# A nanobody against a Serratia N-6 DNA methylase

Picture a glutamate on a strand, holding its negative charge beside a cluster of greasy methionines. That is the landmark of our site on an N-6 DNA methylase from Serratia, and we approach it with a nanobody. Every structure and effect you will meet comes from a model, so take each as plausible but untested.

Here is the target: MAFMSLELGDKHRGQFFTPWSVASMMAKLQFTGLEQRLLTQPFVTISEPACGAGAMMIAAAAEIQALGYMPSRHMWVSCVDIDVVAMSMAYIQLSSLGIPGEVVLGNALAYERRLVMCTPMHWLEQWPLRLQTLR

And here is our starting nanobody: EVQLVESGGGLVQAGGSLRLSCAASGFPVSYATVTWYRQAPGKEREWVAAIDINGDTEYADSVKGRFTISRDNSKNTVYLQMNSLKPEDTAVYYCNVRLKFYIPGRPDYWGQGTQVTVSS

Backbone model:
């Protein structure tokens, strides 16, 4: 709720904070059939090319957990944002919540990756090795 | 359930105009990148225009200056205004949606398409 009260009226910042109801709905929509996918794959990767402060990835982790899986082991995220404040907030939140992945300052449409910051859980759960199995 | 319904296609003479609509349900269109594709008989699908979650637009060189993509959040609909139509614009036009986050390997959402025919 605090993020809702921080709306700043800037149109670029209007996509900065995704309301929880939207983030939760999107997570449920995208994880339809997840149990079946995890029978044949050890984890899912998730991409958000304009991630803002990370509300959708937090909702995705909450949905994974509600389905009985471990975010640290069963999901990996790639988040991109051109806004350094949004990217920094996403990094802090995903890191604090133990969500493994990368947060990228850049422009996903231009395939620009100016700064890449991997969350601590990315290293702690050996995700560089695990991601090699996707080949 | 996500649904996309394209409309506004038809037969038009060269130099004419059409406005295509992609009406979405099951999600707010402002939380997706919406892309128009077209496919002429015997050809691969061709990217035409896109509007992203920030409202930024991109166009293929072949349509730049003639086509305009726009979004009306109150109607949950994305439009493609097509002006100065040419016979080579004849195709089935498809609306594609990629939600704000996605899982690689899952298919994007597609409409069933709307036929545009430009006669000379």
């Amino acid at each position: 709720m605090a993020f809702m009260s921080l709306e700043l009226g800037d149109k670029h910042r209007g996509q900065f904070f995704t309301p929880w109801s939207v983030a939760s709905m999107m997570a449920k929509l995208q994880f339809t059939g997840l149990e079946q996918r995890l029978l044949t794959q050890p984890f899912v990767t998730i991409s958000e090319p304009a991630c803002g402060a990370g509300a959708m990835m937090i909702a995705a982790a909450a949905e994974i957990q509600a389905l009985g899986y471990m975010p640290s082991r069963h999901m990996w995220v790639s988040c991109v944002d051109i806004d350094v404040v949004a990217m920094s907030m996403a990094y802090i939140q995903l890191s604090s919540l133990g969500i493994p992945g990368e947060v990228v300052l850049g422009n996903a449409l231009a395939y620009e990756r100016r700064l890449v910051m991997c969350t601590p859980m990315h290293w702690l759960e050996q995700w560089p090795l695990r991601l090699q199995t996707l080949r | 359930e996500v649904q996309l319904v394209e409309s506004g296609g038809g037969l038009v003479q060269a130099g004419g105009s059409l406005r295509l609509s992609c009406a979405a349900s099951g999600f707010p269109v402002s939380y997706a990148t919406v892309t128009w594709y077209r496919q002429a008989p015997g050809k691969e699908r061709e990217w035409v225009a896109a509007i992203d979650i920030n409202g930024d637009t991109e166009y293929a060189d072949s349509v730049k200056g003639r086509f305009t993509i726009s979004r009306d959040n109150s109607k949950n609909t994305v439009y493609l205004q097509m002006n100065s139509l040419k016979p080579e614009d004849t195709a089935v036009y498809y609306c594609n949606v990629r939600l704000k986050f996605y899982i690689p390997g899952r298919p994007d959402y597609w409409g069933q398409g709307t036929q545009v025919t430009v006669s000379s």

We number straight along each chain, without an antibody numbering scheme. Each design adds mutations to the best sequence so far, which we call the template.

## The helical face and its surroundings

Let's begin in CDR1, with Y31E. Predicted affinity goes down sharply. The tyrosine rests against the target's T18, V22, M26 and M56, whereas with glutamate the model finds no convincing pose. This largely nonpolar patch presumably suits a ring much better than a charge that needs water.

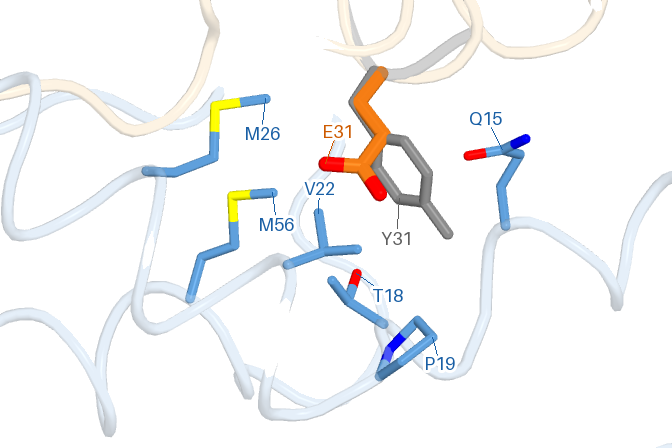
Y31E laid onto the template's pose near T18, V22, M26 and M56, with the old side chain gray, the new one orange and the target's residues blue. Throughout, dashed lines are the polar contacts of just the one model drawn; only those that persist from model to model count as bonds in the text.

Now I53N, in CDR2, which is predicted to impair binding. The isoleucine only grazes the target's Q15 and A50, yet the asparagine design has no reliable pose. Such light contacts don't explain the loss.

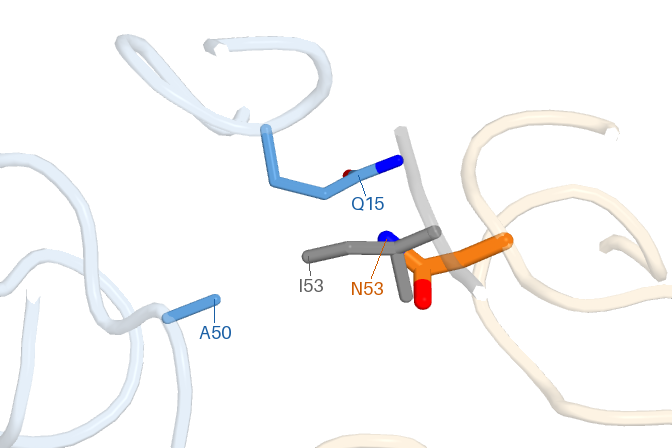
I53N beside the target's Q15 and A50.

The next design combines L99P, F101M, P104A and Y109V, all in CDR3, and as modelled it looks like neither a better nor a worse binder than the template. Proline loosens position 99's hold on the target's M26 and Q30. Methionine fills much of the phenylalanine's pocket, alanine gains a backbone hydrogen bond to the target's T45, and V109 has no steady contact. Gains and losses may cancel.

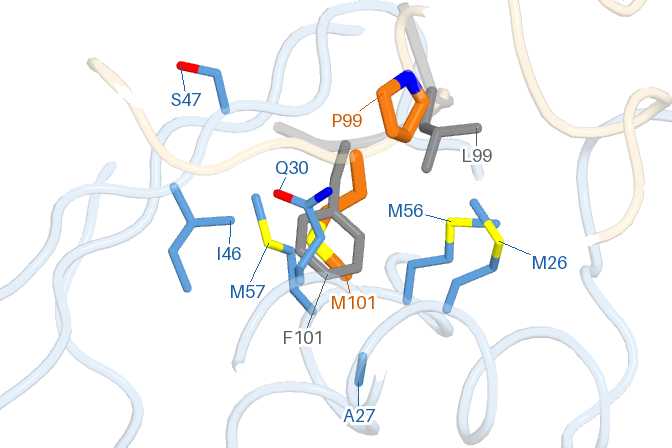
F101M and L99P with the target's M26, Q30, I46 and M56.

D52E in CDR2 with L99Y in CDR3: predicted to be a far poorer binder. D52 has no lasting target contact, L99 leans on the target's M26 and Q30, and the variant cannot be placed with confidence. Tyrosine may be too bulky here, but we can't separate the mutations.

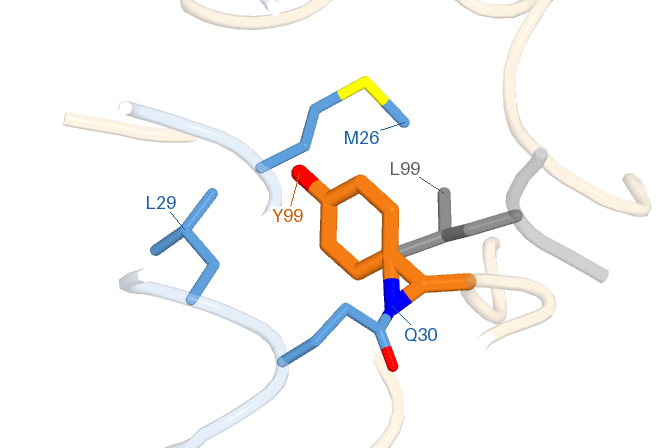
L99Y against the target's M26, L29 and Q30.

Next to the template, the F101E variant is predicted to bind far worse. The phenylalanine sits among the target's M26, A27, Q30, I46, E48, M56 and M57, and without it no dependable pose emerges. Think what glutamate would have to do: bury its charge in a greasy pocket, beside another acid, E48.

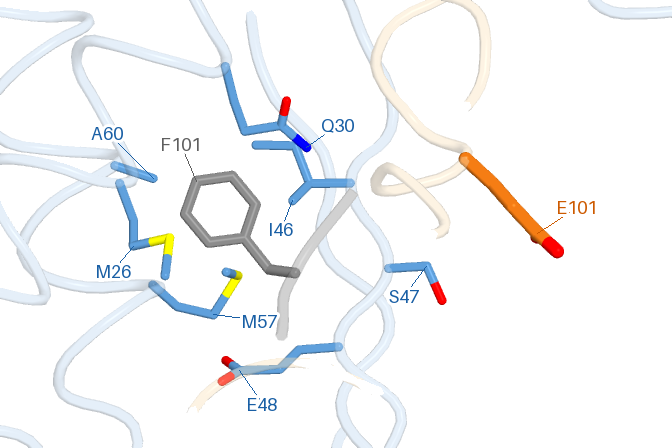
F101E laid onto the template's pose among the target's M26, I46, E48 and M57.

With G26V, in CDR1, predicted affinity stays about the same. Glycine brushes the target's M25, while valine settles against L29. An extra hydrophobic contact at the rim apparently buys little, so we keep the template.

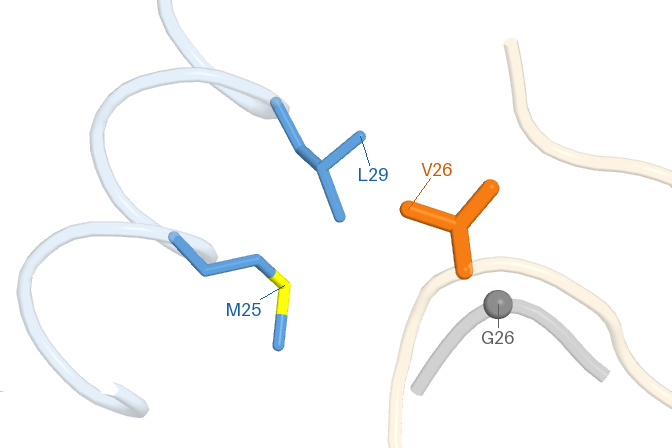
G26V near the target's M25 and L29.

Together, S30P in CDR1 and F101L, Y102P and I103T in CDR3 are expected to impair binding severely. No trustworthy pose remains. S30 is peripheral, but F101 fills the pocket, Y102 pairs its backbone with the target's S47, and I103 covers the target's Q30 and F31. Proline lacks the backbone NH used in strand pairing, which makes it one suspect among several.

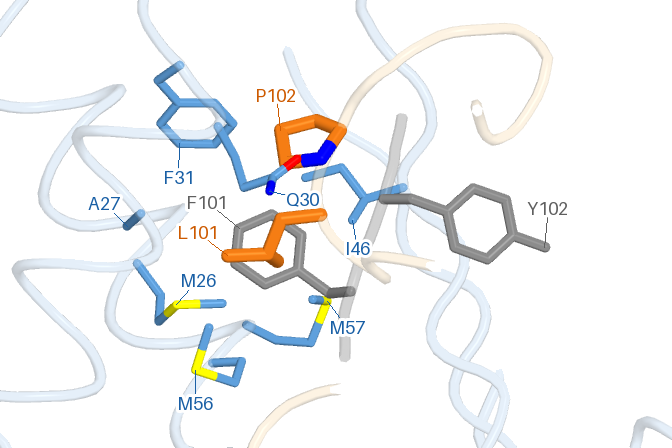
F101L and Y102P with the target's M26, Q30, F31 and I46.

As modelled, the design with F101M and P104S looks like a better binder than the template. Flexible methionine keeps the pocket contacts and also reaches the target's A60. Where proline only skims the target's strand, serine hydrogen-bonds to T45 through both backbone and side chain. Either mutation could be responsible, and both enter the new template.

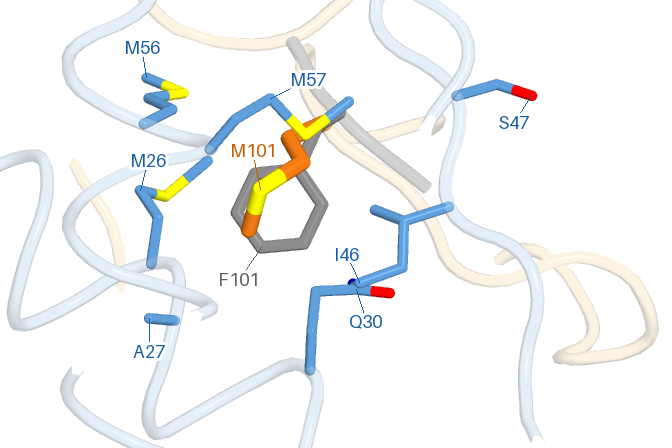
F101M among the target's M26, A27, I46, M56 and M57.

## The edge beside CDR2

P28I in CDR1 with N54F in CDR2: expected to be a poorer binder. Isoleucine lies against the target's M25, as proline does. Phenylalanine reaches the target's H12 and Q15, where asparagine has no steady partner, and the binder's D56 gains a salt bridge with K11. Meanwhile, the binder's R106 loses its hydrogen bond to the target's T32. New contacts, you see, don't guarantee a gain.

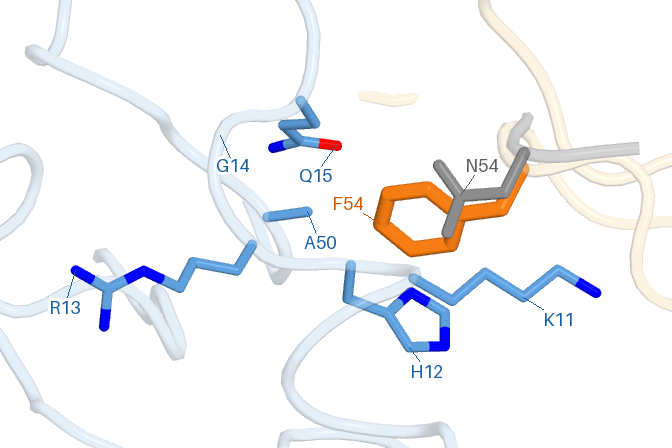
N54F near the target's K11, H12 and Q15.

Next to the template, the N54T variant is expected to bind about equally well. Threonine just grazes the target's K11, so exchanging small polar residues here seems to matter little. The template stays.

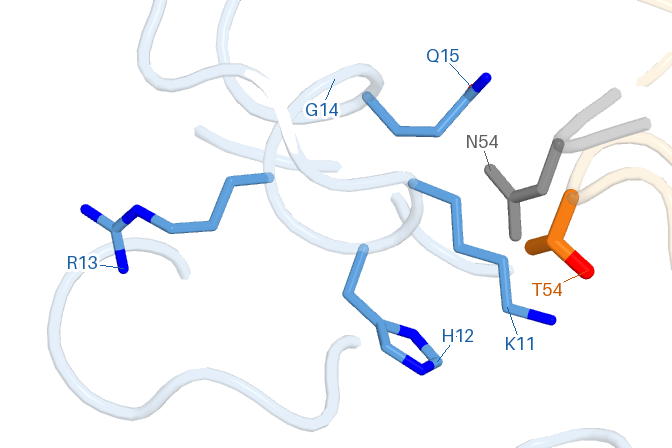
N54T near the target's K11 and Q15.

## The strand alongside CDR3

For Y102M, predicted affinity is essentially unchanged. Methionine gives up the ring's packing on the target's S47 and P49 but keeps the backbone hydrogen bond to S47. That suggests the ring is dispensable, though the template retains it.

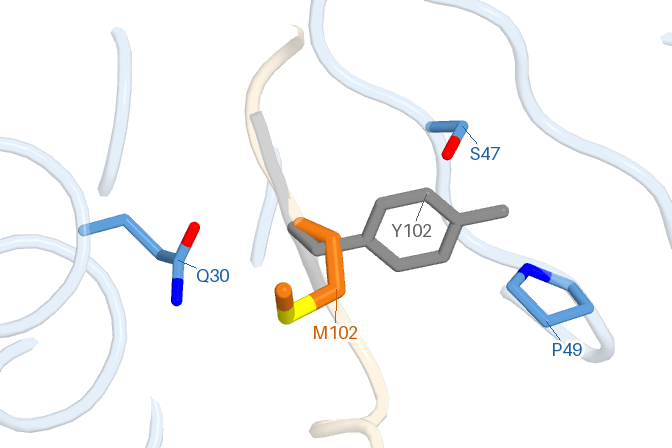
Y102M beside the target's S47 and P49.

S104T is predicted to improve binding. Threonine preserves serine's hydrogen bonds to the target's T45, adds one to its backbone, and packs against it too. The extra methyl group and threonine's liking for strand geometry plausibly firm up the pairing. This becomes our template.

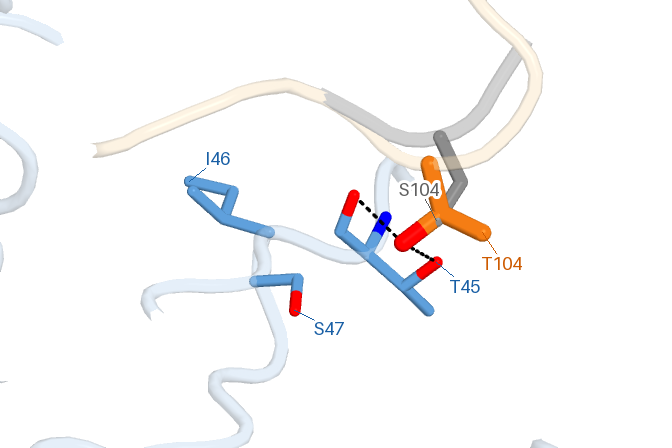
S104T against the target's T45, I46 and S47.

The Y102I variant, as modelled, looks like a worse binder than the template. The backbone bond to the target's S47 survives, while packing on S47 and P49 goes. But methionine loses that packing too, with no apparent penalty. Perhaps branched isoleucine disturbs its neighbors, since the binder's T104 stops packing on T45.

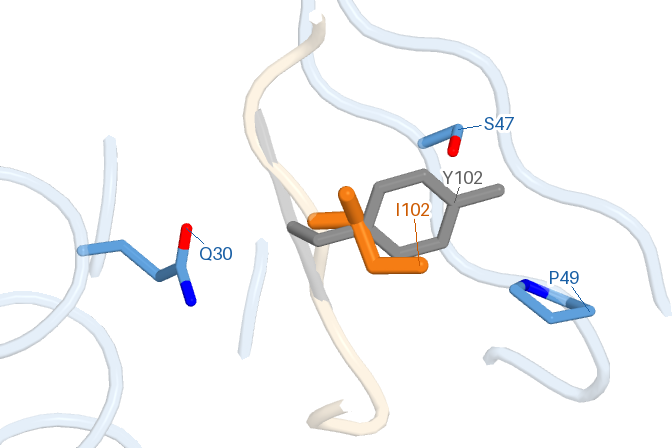
Y102I beside the target's S47 and P49.

Y102T with Y109F: again predicted to be a poorer binder. Threonine likewise keeps only the backbone bond to the target's S47, and position 109 loses its faint touch on the target's Q30. The binder's I103 and R106 also lose hydrogen bonds to Q30. Branching at 102 may contribute, but this pair doesn't isolate it.

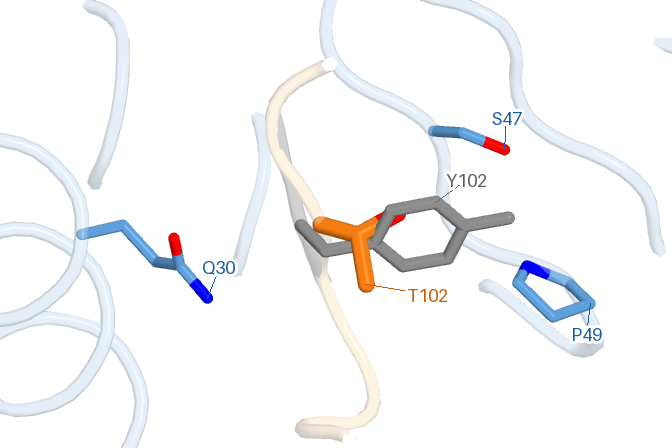
Y102T near the target's Q30, S47 and P49.

Next to the template, the design with Y102I, I103V, T104S and R106K is predicted to bind better. I102 holds the backbone bond to the target's S47. The smaller V103 keeps the target's Q30, F31 and V44 and adds I46. S104 stays paired with T45 and gains a backbone hydrogen bond to the target's R37. K106 packs on Q30 and R37, where arginine brings like charges close together.

Notice that Y102I fares worse alone, and that serine trails threonine in the earlier comparison. Context evidently matters, and no single mutation earns the credit. We carry all four forward.

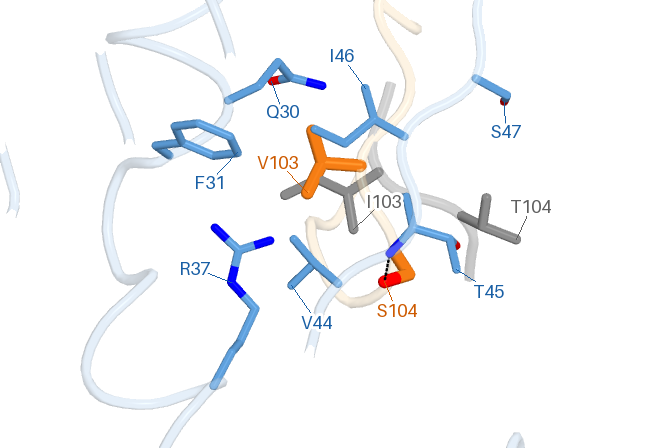
I103V and T104S with the target's F31, R37, V44, T45 and I46.

With K100R, I102H, V103I and S104P, predicted affinity falls steeply. Arginine keeps lysine's salt bridge to the target's E48, histidine keeps the backbone bond to S47, and isoleucine trades the target's V44 for L34. Proline, however, loses all the hydrogen bonds to T45. That broken pairing is a plausible cause, though the mutations arrive together.

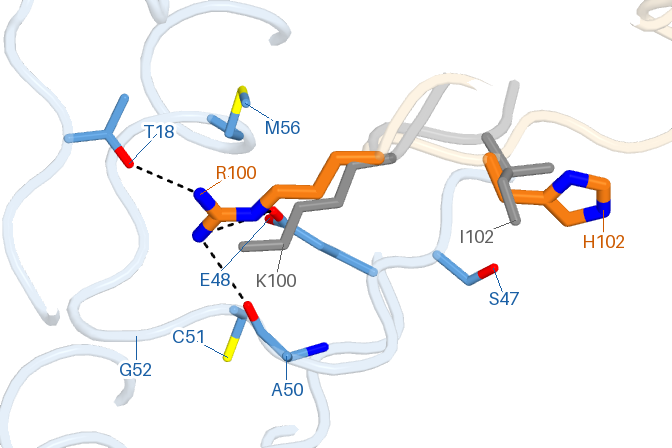
K100R and I102H with the target's T18, S47, E48 and A50.

## The flanks of the site

Back in CDR1, F27Y with P28R is expected to impair binding badly. F27 lightly touches the target's M25, M26 and L29, and P28 sits on V22 and M25. The variant has no credible pose. A hydroxyl and a long, charged side chain may be poor company for this nonpolar helix.

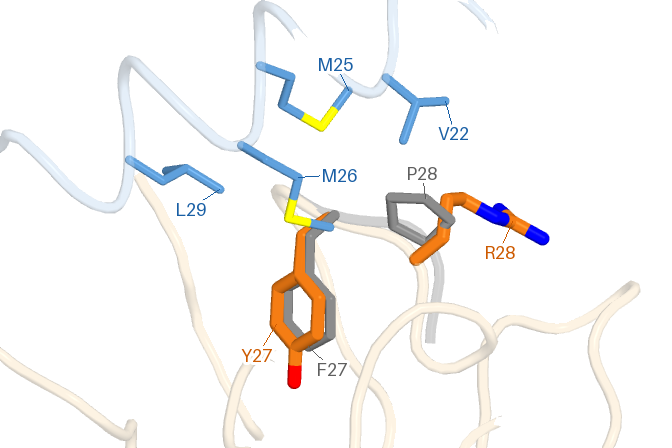
P28R and F27Y laid onto the template's pose near the target's V22, M25, M26 and L29.

The design with D52Y, L99V, V103F and G105L looks, as modelled, like a much worse binder than the template. Y52, like the aspartate, hardly meets the target's L109, and V99 leaves the target's M26, L29 and Q30. F103 exchanges the target's F31 and V44 for L34 and R37, while L105 reaches T45 and W76. The whole pose shifts, and CDR1 loses contacts with the target's T18 and M25. Added bulk may be levering the nanobody out of place.

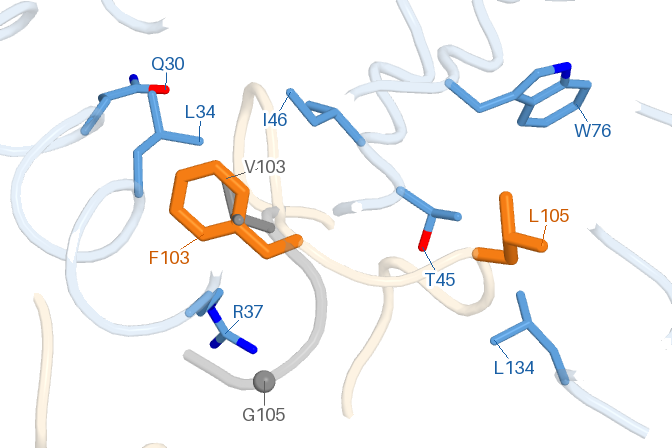
V103F and G105L with the target's L34, R37, T45 and W76.

## What this target asks of a binder

Our best design carries F101M, Y102I, I103V, P104S and R106K, all in CDR3. It is predicted to bind far better than the starting nanobody, with a confidently modelled interface.

Here is its sequence: EVQLVESGGGLVQAGGSLRLSCAASGFPVSYATVTWYRQAPGKEREWVAAIDINGDTEYADSVKGRFTISRDNSKNTVYLQMNSLKPEDTAVYYCNVRLKMIVSGKPDYWGQGTQVTVSS

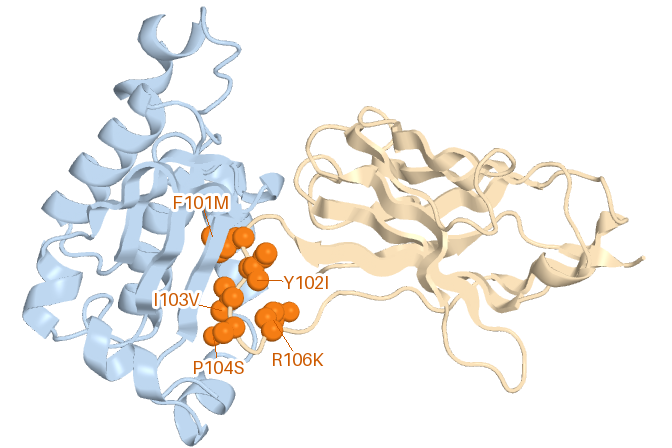
The final complex, with the target pale blue, the binder pale orange and the side chains that differ from the start as orange spheres.

So what do the predictions favor? Across the target's helical face, they favor largely nonpolar binder residues: P28, the ring of Y31, and L99. In the pocket lined by the target's M26, I46 and M56, they favor a sizeable hydrophobic side chain at 101, methionine in our best design. Next door, the binder's K100 supplies a positive partner for that landmark glutamate, E48.

Along the target's strand, they favor backbone pairing from binder positions 102 and 104 to S47 and T45. The best side chain at 102 depends on its neighbors, while 104 suits serine or threonine. A compact aliphatic residue at 103 and lysine at 106 belong to the best combination.

The predictions argue against acids at 31 or 101 and asparagine at 53. More tentatively, they disfavor proline in the paired stretch and bulky additions around it. And contacts added at the rim bring no predicted gain in these designs.